The surface covered by this nanobody on an archaeal peptidyl-tRNA hydrolase is built around a strand, together with parts of two helices and nearby loops. It mixes hydrophobic side chains, charged groups and exposed backbone.

Target sequence: MKQAIVARADLNMGEGKLAAQVAHAALMAYEDADRQSQSAWKGSGQKKVVLQADGEAALFKLADKAEREGLPHAIVRDAGHTELEPGTVSALAIGPASEGAIDRVTGDLSLY

Starting nanobody: EVQLVESGGGVVQPGRSLRLSCAASGFVFRYYNMHWVRQAPGKGLEWIGNILYKGKTNYNPSLKSLVTISRDDSTNTLYLQMNSLRAEDTAIYYCARGAGSDGGRTVGAVNYWGKGTLVTVSS

Folding the sequences together gives this model.
């Protein structure tokens, strides 16, 4: 079981902002998962990988693929409390789900 | 550019139903939370409800039994169904796009607005 979090490298977020967006994404995608997946992931240590992509179009394409694969996922937007424009798409979390299922969606992406 | 265009307003008699539409353009509609807000004459803005990009709806508790929000992602259209209309439902109705990731349940949760459509409930 793992969760993949795809963050916008092209936004040049500071470390604290990136960490907050990643944390938000992880929670939102967890809430989108069924109870069995939630329990299995929590019970196995909540494995996460943080990957990178450029542009919101890349995140939307990945979200479409996660939806087609029936995977829990969530898009994170900045609420406007930072230098980013309000509503800026900053991250996408996919999972928790099996590592194979996650890799079918995100396997070509680089670590952040 | 983000554009939100409401339609379907007009004069209706009390007790009738009305469906408002909002045509969206300039953004990837299916990935945005969408809201309805209204403003009665001489009053402040009142949040009606939203529909999240995955289809979950949230409503102002005082309006929950009277309204239904839906979306058609294939046509980039947001809808507001209102039933059993009363004179107090007379207002300008606004379509709005949500700013944040969550389903914020206030007027502060939106960052783009339509021009509004007037609904007058009068006998």
């Amino acid at each position: 079981m793992k969760q993949a979090i795809v963050a916008r490298a092209d936004l040049n977020m500071g470390e604290g902002k990136l960490a907050a967006q990643v944390a938000h994404a992880a929670l939102m995608a967890y809430e989108d998962a069924d109870r069995q997946s939630q329990s299995a992931w929590k019970g196995s240590g909540q494995k996460k990988v943080v990957l990178q992509a450029d542009g919101e179009a890349a995140l939307f394409k990945l979200a479409d693929k996660a939806e087609r694969e029936g995977l829990p996922h969530a898009i994170v937007r900045d609420a406007g409390h930072t230098e980013l424009e309000p509503g800026t798409v900053s991250a996408l979390a996919i999972g928790p789900a099996s590592e194979g299922a996650i890799d079918r969606v995100t396997g070509d992406l680089s670590l952040y | 550019e983000v554009q939100l265009v409401e339609s379907g307003g007009g004069v209706v008699q009390p007790g009738r139903s009305l469906r408002l539409s909002c045509a969206a353009s300039g953004f990837v509609f299916r990935y945005y939370n969408m809201h309805w807000v209204r403003q009665a004459p001489g009053k402040g803005l009142e949040w009606i409800g939203n529909i999240l990009y995955k289809g979950k709806t949230n409503y102002n508790p005082s309006l929950k039994s009277l309204v239904t929000i839906s979306r058609d992602d294939s046509t980039n259209t947001l809808y507001l169904q209102m039933n059993s209309l009363r004179a107090e439902d007379t207002a300008i109705y606004y379509c709005a796009r949500g700013a944040g990731s969550d389903g914020g349940r206030t007027v502060g949760a939106v960052n783009y607005w339509g021009k509004g459509t007037l609904v007058t409930v009068s006998s």

All structures here were predicted, and every binding outcome was computed from them rather than measured. Residues are numbered sequentially along each chain, not by an antibody scheme.

On the target, the strand ran from H73 to D78. One helix supplied H24, M28 and D32, another supplied F60, A63, D64 and E67, and loops added A79, P86 and G87. Each step made one mutation in the binder and was compared with the best design so far.

## Step 1: S101Y

S101Y, in CDR3, was predicted to diminish binding and was dropped. The serine had rested against target M28 and hydrogen-bonded to the backbone of target R77. With tyrosine, the binder could not be placed reliably. A rigid aromatic ring may have been too bulky here, though there were no dependable new contacts to confirm it.

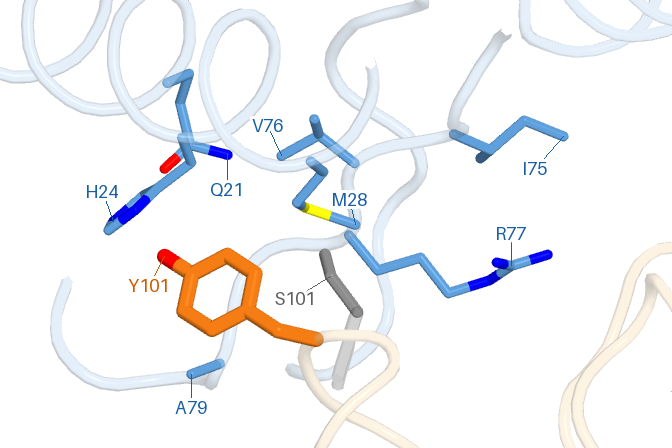
S101Y near target H24, M28 and R77, with the old side chain in gray, the new one in orange and target residues in blue. The close-ups each come from a single predicted structure, whose polar contacts are dashed; some don't hold up in repeat predictions, and the text doesn't count them.

## Step 2: Y32D

The CDR1 mutation Y32D scored above the starting design and was carried forward. Tyrosine had leaned on target R77, whereas aspartate only grazed it. Binder A99 gained contact with target P86, and binder R97 came near the similarly positive target R77. An acid suits an arginine neighbor, but no salt bridge appeared, so the benefit may have come from removing the large ring.

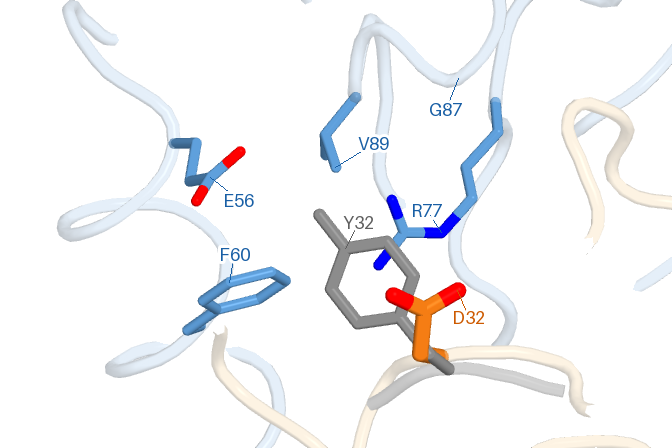
Y32D with target F60, R77 and G87.

## Step 3: R30Y

With R30Y, in CDR1, the design fell far below the best so far, and arginine stayed. It had formed a salt bridge with target D64, and the tyrosine variant had no trustworthy modelled arrangement. Losing a positive charge beside an acidic stretch of helix was a plausible cause.

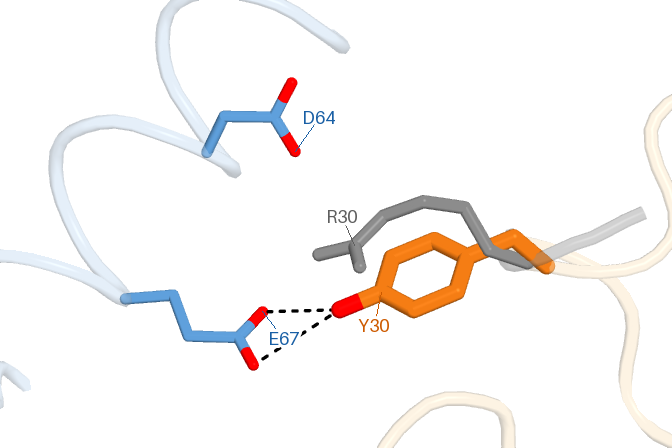
R30Y beside target D64 and E67.

## Step 4: Y31W

Y31W, also in CDR1, was predicted to boost binding and was kept. Tyrosine had lain against target F60, A63 and D64. Tryptophan held those contacts and also reached H73 and I75. Hydrogen bonds to target D64 and from the binder backbone to target R77 persisted, although one to the D64 backbone went. Binder R30 switched its salt bridge from target D64 to E67. The larger ring system probably filled the space between helix and strand more fully.

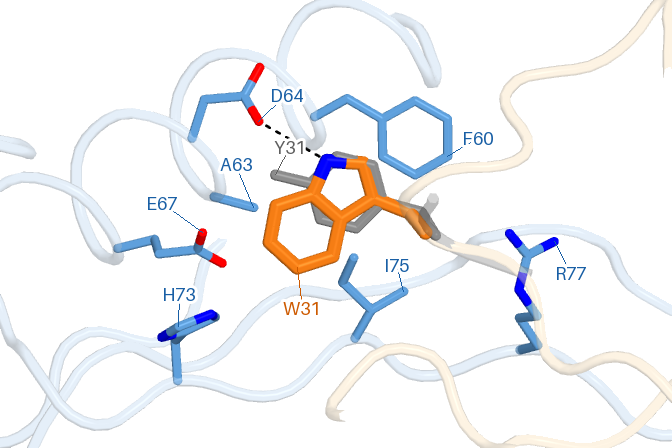
Y31W among target F60, A63, D64, H73 and I75.

## Step 5: R30K

R30K scored level with the best design so far and was not adopted. Arginine had paired with target E67, while lysine bridged both D64 and E67. Binder W31 also met target E67, and binder D32 settled against target R77 in a salt bridge. These additions brought no clear gain, suggesting that either long, positive side chain could serve.

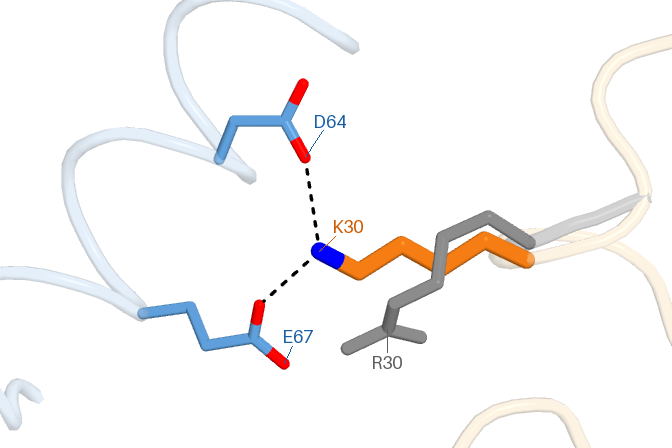
R30K with target D64 and E67.

## Step 6: D32N

Predicted binding was essentially unchanged by the binder mutation D32N, so aspartate remained. Asparagine replaced a marginal contact with a hydrogen bond to target R77. Binder R97 no longer sat near that arginine, and binder K54 gained a hydrogen bond to target H73. That a neutral amide did as well suggested that small size or polarity mattered more here than negative charge.

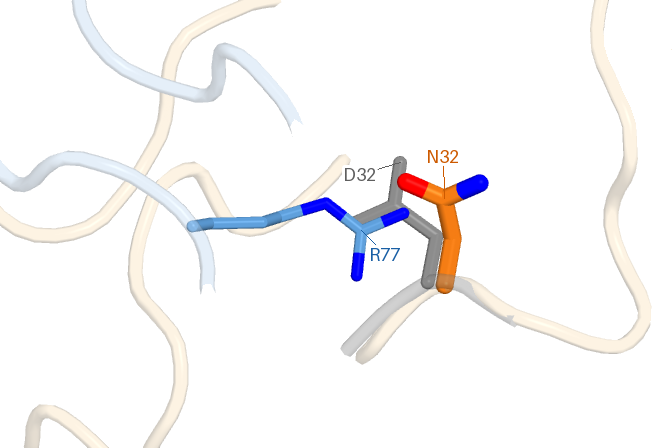
Binder mutation D32N beside target R77.

## Step 7: A99H

In CDR3, A99H made no appreciable difference to the score and was set aside. Alanine had touched target P86 and shared a backbone hydrogen bond with G87. Histidine contacted target A79 and P86 but lacked that bond, so added packing may have offset the loss.

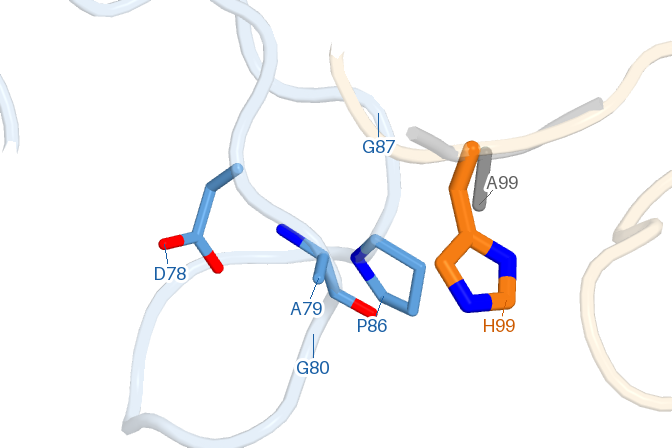
A99H near target A79, P86 and G87.

## Step 8: Y53R

The CDR2 mutation Y53R was predicted to diminish binding sharply and was rejected. Tyrosine had hydrogen-bonded to the backbone of target I75, and with arginine no convincing placement of the binder emerged. Arginine can donate hydrogen bonds too, but a flexible, charged chain was perhaps a poor substitute for a ring holding a hydroxyl at the strand.

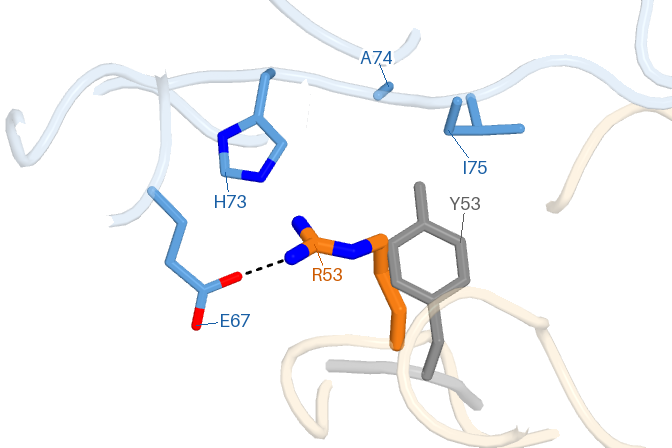
Y53R with target E67, H73, A74 and I75.

## Step 9: Y53D

Y53D scored below the best design so far, leaving tyrosine in place. Aspartate lost the hydrogen bond to the target I75 backbone and made only glancing contact with that residue. It was probably too short, and a charged carboxylate cannot donate a hydrogen bond as a hydroxyl can.

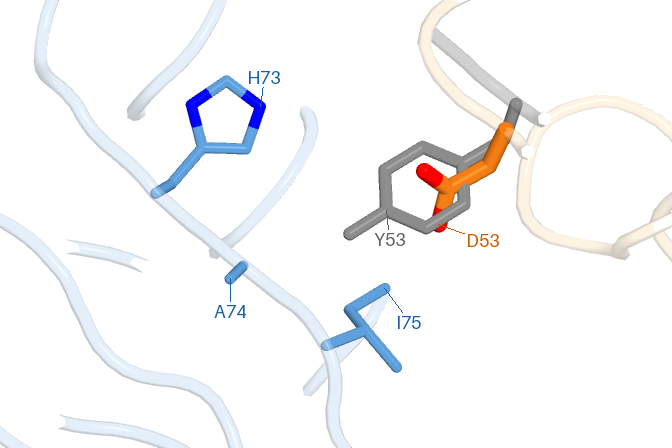
Y53D beside target H73, A74 and I75.

## Step 10: V28M

Predicted binding diminished with V28M, in CDR1, and valine was retained. Both side chains lay against target F60, so the contacts did not explain the drop. One possibility is that flexible methionine cost more to hold in place than compact valine while finding no new partner.

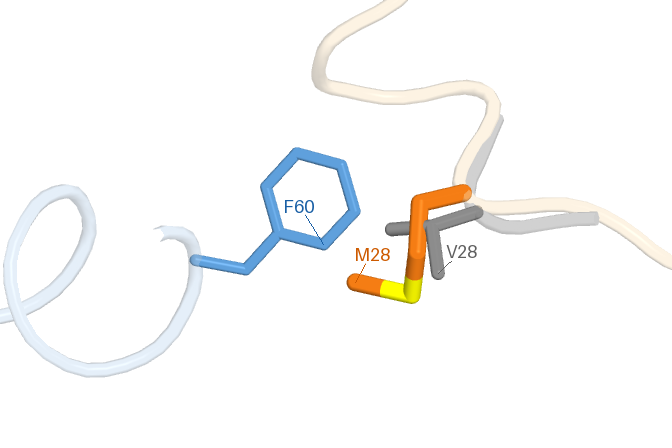
V28M next to target F60.

## Step 11: W31F

W31F came in below the best design so far and was discarded. Phenylalanine still met target F60, A63, D64 and I75, and its backbone still bonded to R77, but it lost the H73 contact and the hydrogen bond to D64. Binder R30 returned from target E67 to D64, and binder Y53 replaced K54 in packing against target H73. The smaller ring, with no hydrogen-bond donor, apparently did only part of tryptophan's work.

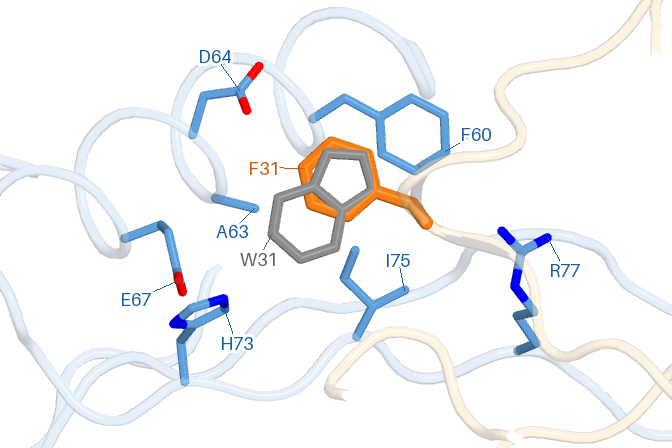
W31F among target F60, A63, D64, H73 and I75.

## Step 12: S101L

S101L left predicted binding about where it was and was not carried forward. Leucine exchanged serine's contact with target M28 and its hydrogen bond to the R77 backbone for packing against target H24. Binder D32 meanwhile closed on target R77 and formed a salt bridge. The site seemed to accept a medium-sized side chain, with gains and losses cancelling.

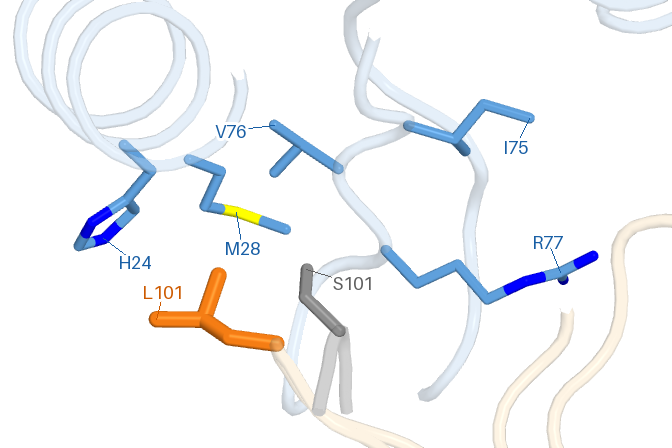
S101L near target H24, M28 and R77.

## Step 13: W31L

W31L scored far below the best design so far, and tryptophan stayed. Its rings had spanned the target's helix and strand, from F60, A63 and D64 to H73 and I75, whereas the leucine variant yielded no reliable complex. Hydrophobicity alone seemed insufficient, and the position probably needed a broad aromatic face.

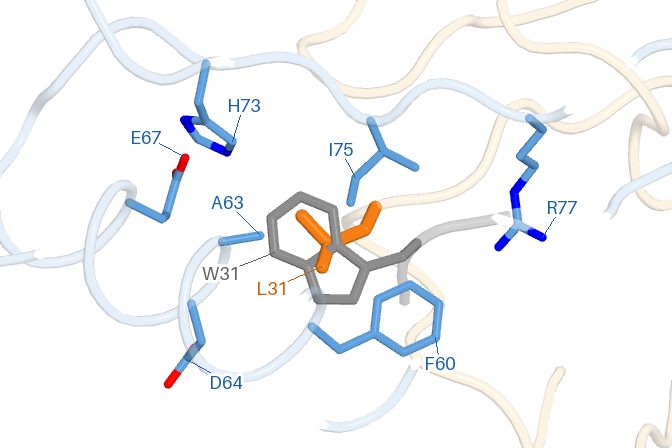
W31L with target F60, A63, D64, H73 and I75.

## Step 14: N111Y

N111Y, in CDR3, was predicted to boost binding and became part of the best design so far. Asparagine had only skimmed target P86 and G87, while tyrosine lay against both. Binder D32 also gained packing and a salt bridge with target R77, and binder S101 added a backbone-to-backbone hydrogen bond with the same residue. Aromatic rings sit well on proline and glycine, so covering this loop may have steadied the neighboring interface.

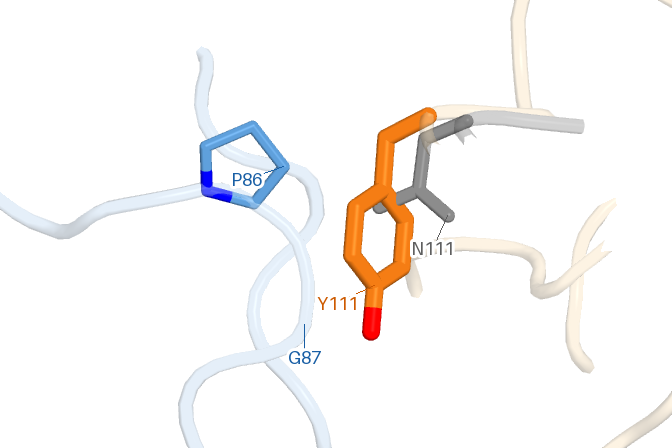
N111Y beside target P86 and G87.

## Step 15: R30N

Predicted binding diminished greatly with R30N, which was rejected. The salt bridge to target E67 gave way to a faint contact with D64, and binder D32 lost its packing against target R77. Since lysine had been tolerated and tyrosine had not, the likely requirement was a positive charge with enough reach to meet the helix's acids.

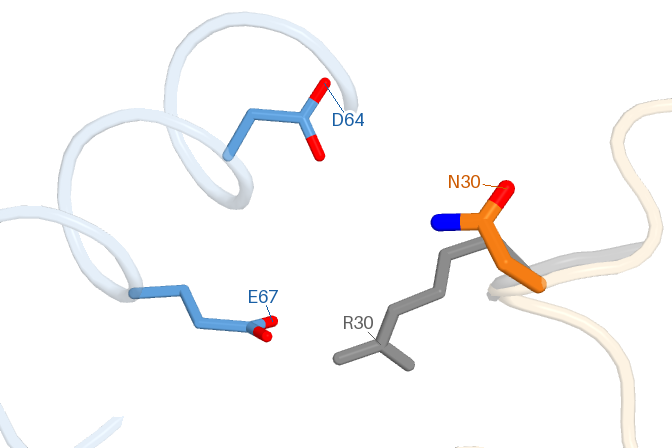
R30N near target D64 and E67.

## Step 16: Y53N

Y53N scored below the best design so far and was dropped. Tyrosine had by now both rested on target I75 and bonded to its backbone, while asparagine made no lasting contact. A new backbone hydrogen bond between binder G100 and target R77 did not compensate. As even a neutral donor fell short, the ring's shape and reach probably mattered.

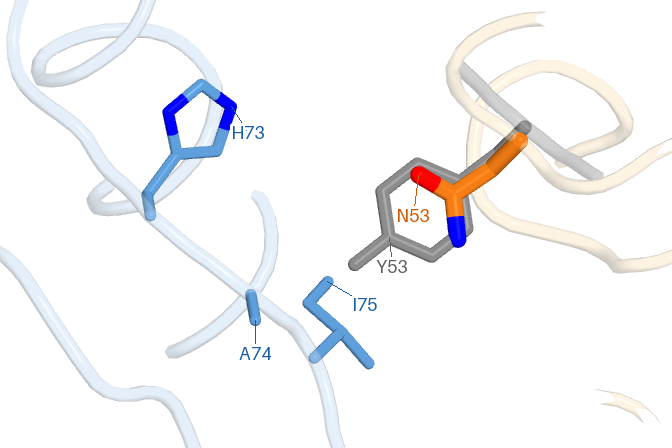
Y53N with target H73, A74 and I75.

## Step 17: A99N

A99N roughly tied with the best design so far, so alanine was kept. Alanine had nestled against target A79 and P86, whereas asparagine scarcely reached A79, and binder S101 lost its hydrogen bonds to the target R77 backbone. The contacts did not explain why these losses cost so little.

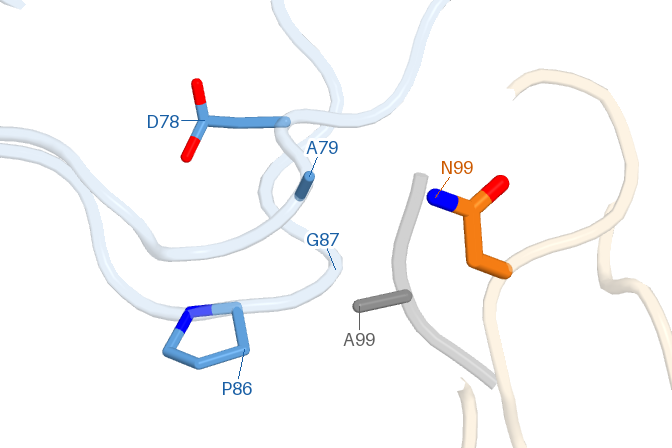
A99N beside target A79, P86 and G87.

## Step 18: K54S

K54S, in CDR2, was predicted to diminish binding and was not kept. Lysine had lain along target D32 and H73, forming a salt bridge with the first and a hydrogen bond to the backbone of the second. Serine found no stable partner, probably because it lacked both length and charge.

Elsewhere, binder W31 lost its hydrogen bond to target D64, and binder A99 and S101 lost their packing against target P86 and M28, respectively. Binder G100 gained a backbone hydrogen bond with target R77. Such scattered changes suggested that lysine helped seat the whole binder.

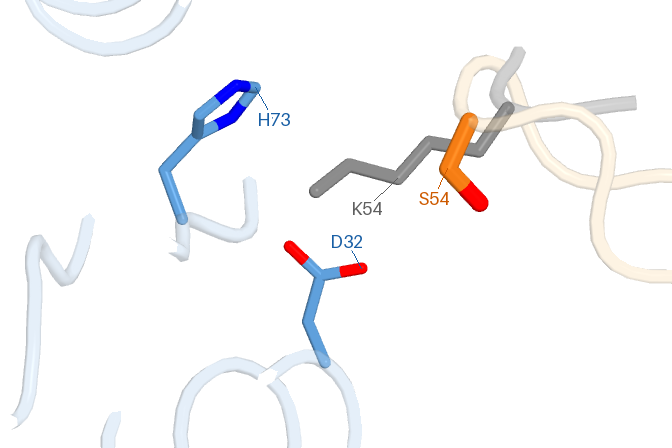
K54S with target D32 and H73.

## Step 19: S101D

S101D scored on a par with the best design so far, and serine remained. Aspartate preserved the contact with target M28 but traded the hydrogen bonds to the R77 backbone for one to target H24. Binder A99 also slipped off target P86. As with leucine, an interaction with H24 may have made up for what was lost.

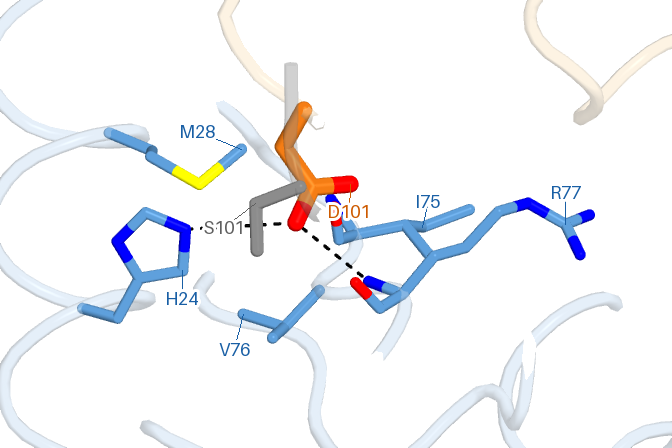
S101D near target H24, M28 and R77.

## The final design and the target's preferences

The best design overall came from step 14 and combined Y32D, Y31W and N111Y. It scored far above the starting nanobody, with moderate confidence in its predicted interface.

Final sequence: EVQLVESGGGVVQPGRSLRLSCAASGFVFRWDNMHWVRQAPGKGLEWIGNILYKGKTNYNPSLKSLVTISRDDSTNTLYLQMNSLRAEDTAIYYCARGAGSDGGRTVGAVYYWGKGTLVTVSS

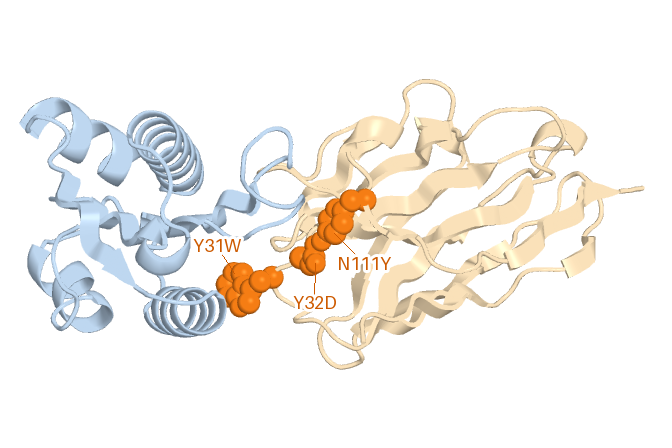
The whole final complex, with the target in pale blue, the binder in pale orange and the side chains that differ from the start as orange spheres.

The predictions favored an interface carried by aromatic residues at binder positions 31, 53 and 111. Tryptophan did best at 31, where it spanned the target's helix and strand and hydrogen-bonded to D64. Tyrosine at 53, reaching the backbone of target I75, outscored every replacement tried, and tyrosine at 111 covered target P86 and G87. Long, positive side chains were favored opposite the target's acids: arginine or lysine at binder position 30 for D64 and E67, and lysine at 54 for target D32.

Other binder positions allowed more choice. Position 32 favored a small polar residue beside target R77, either aspartate or asparagine. Position 99 accepted alanine, histidine or asparagine, and 101 accepted serine, leucine or aspartate.

The predictions argued against tyrosine at binder positions 32 and 101, methionine in place of valine at 28, serine at 54, and smaller side chains at 31 or 53. They weighed most heavily against removing the positive charge at 30, giving up the aromatic ring at 31, and placing arginine at 53.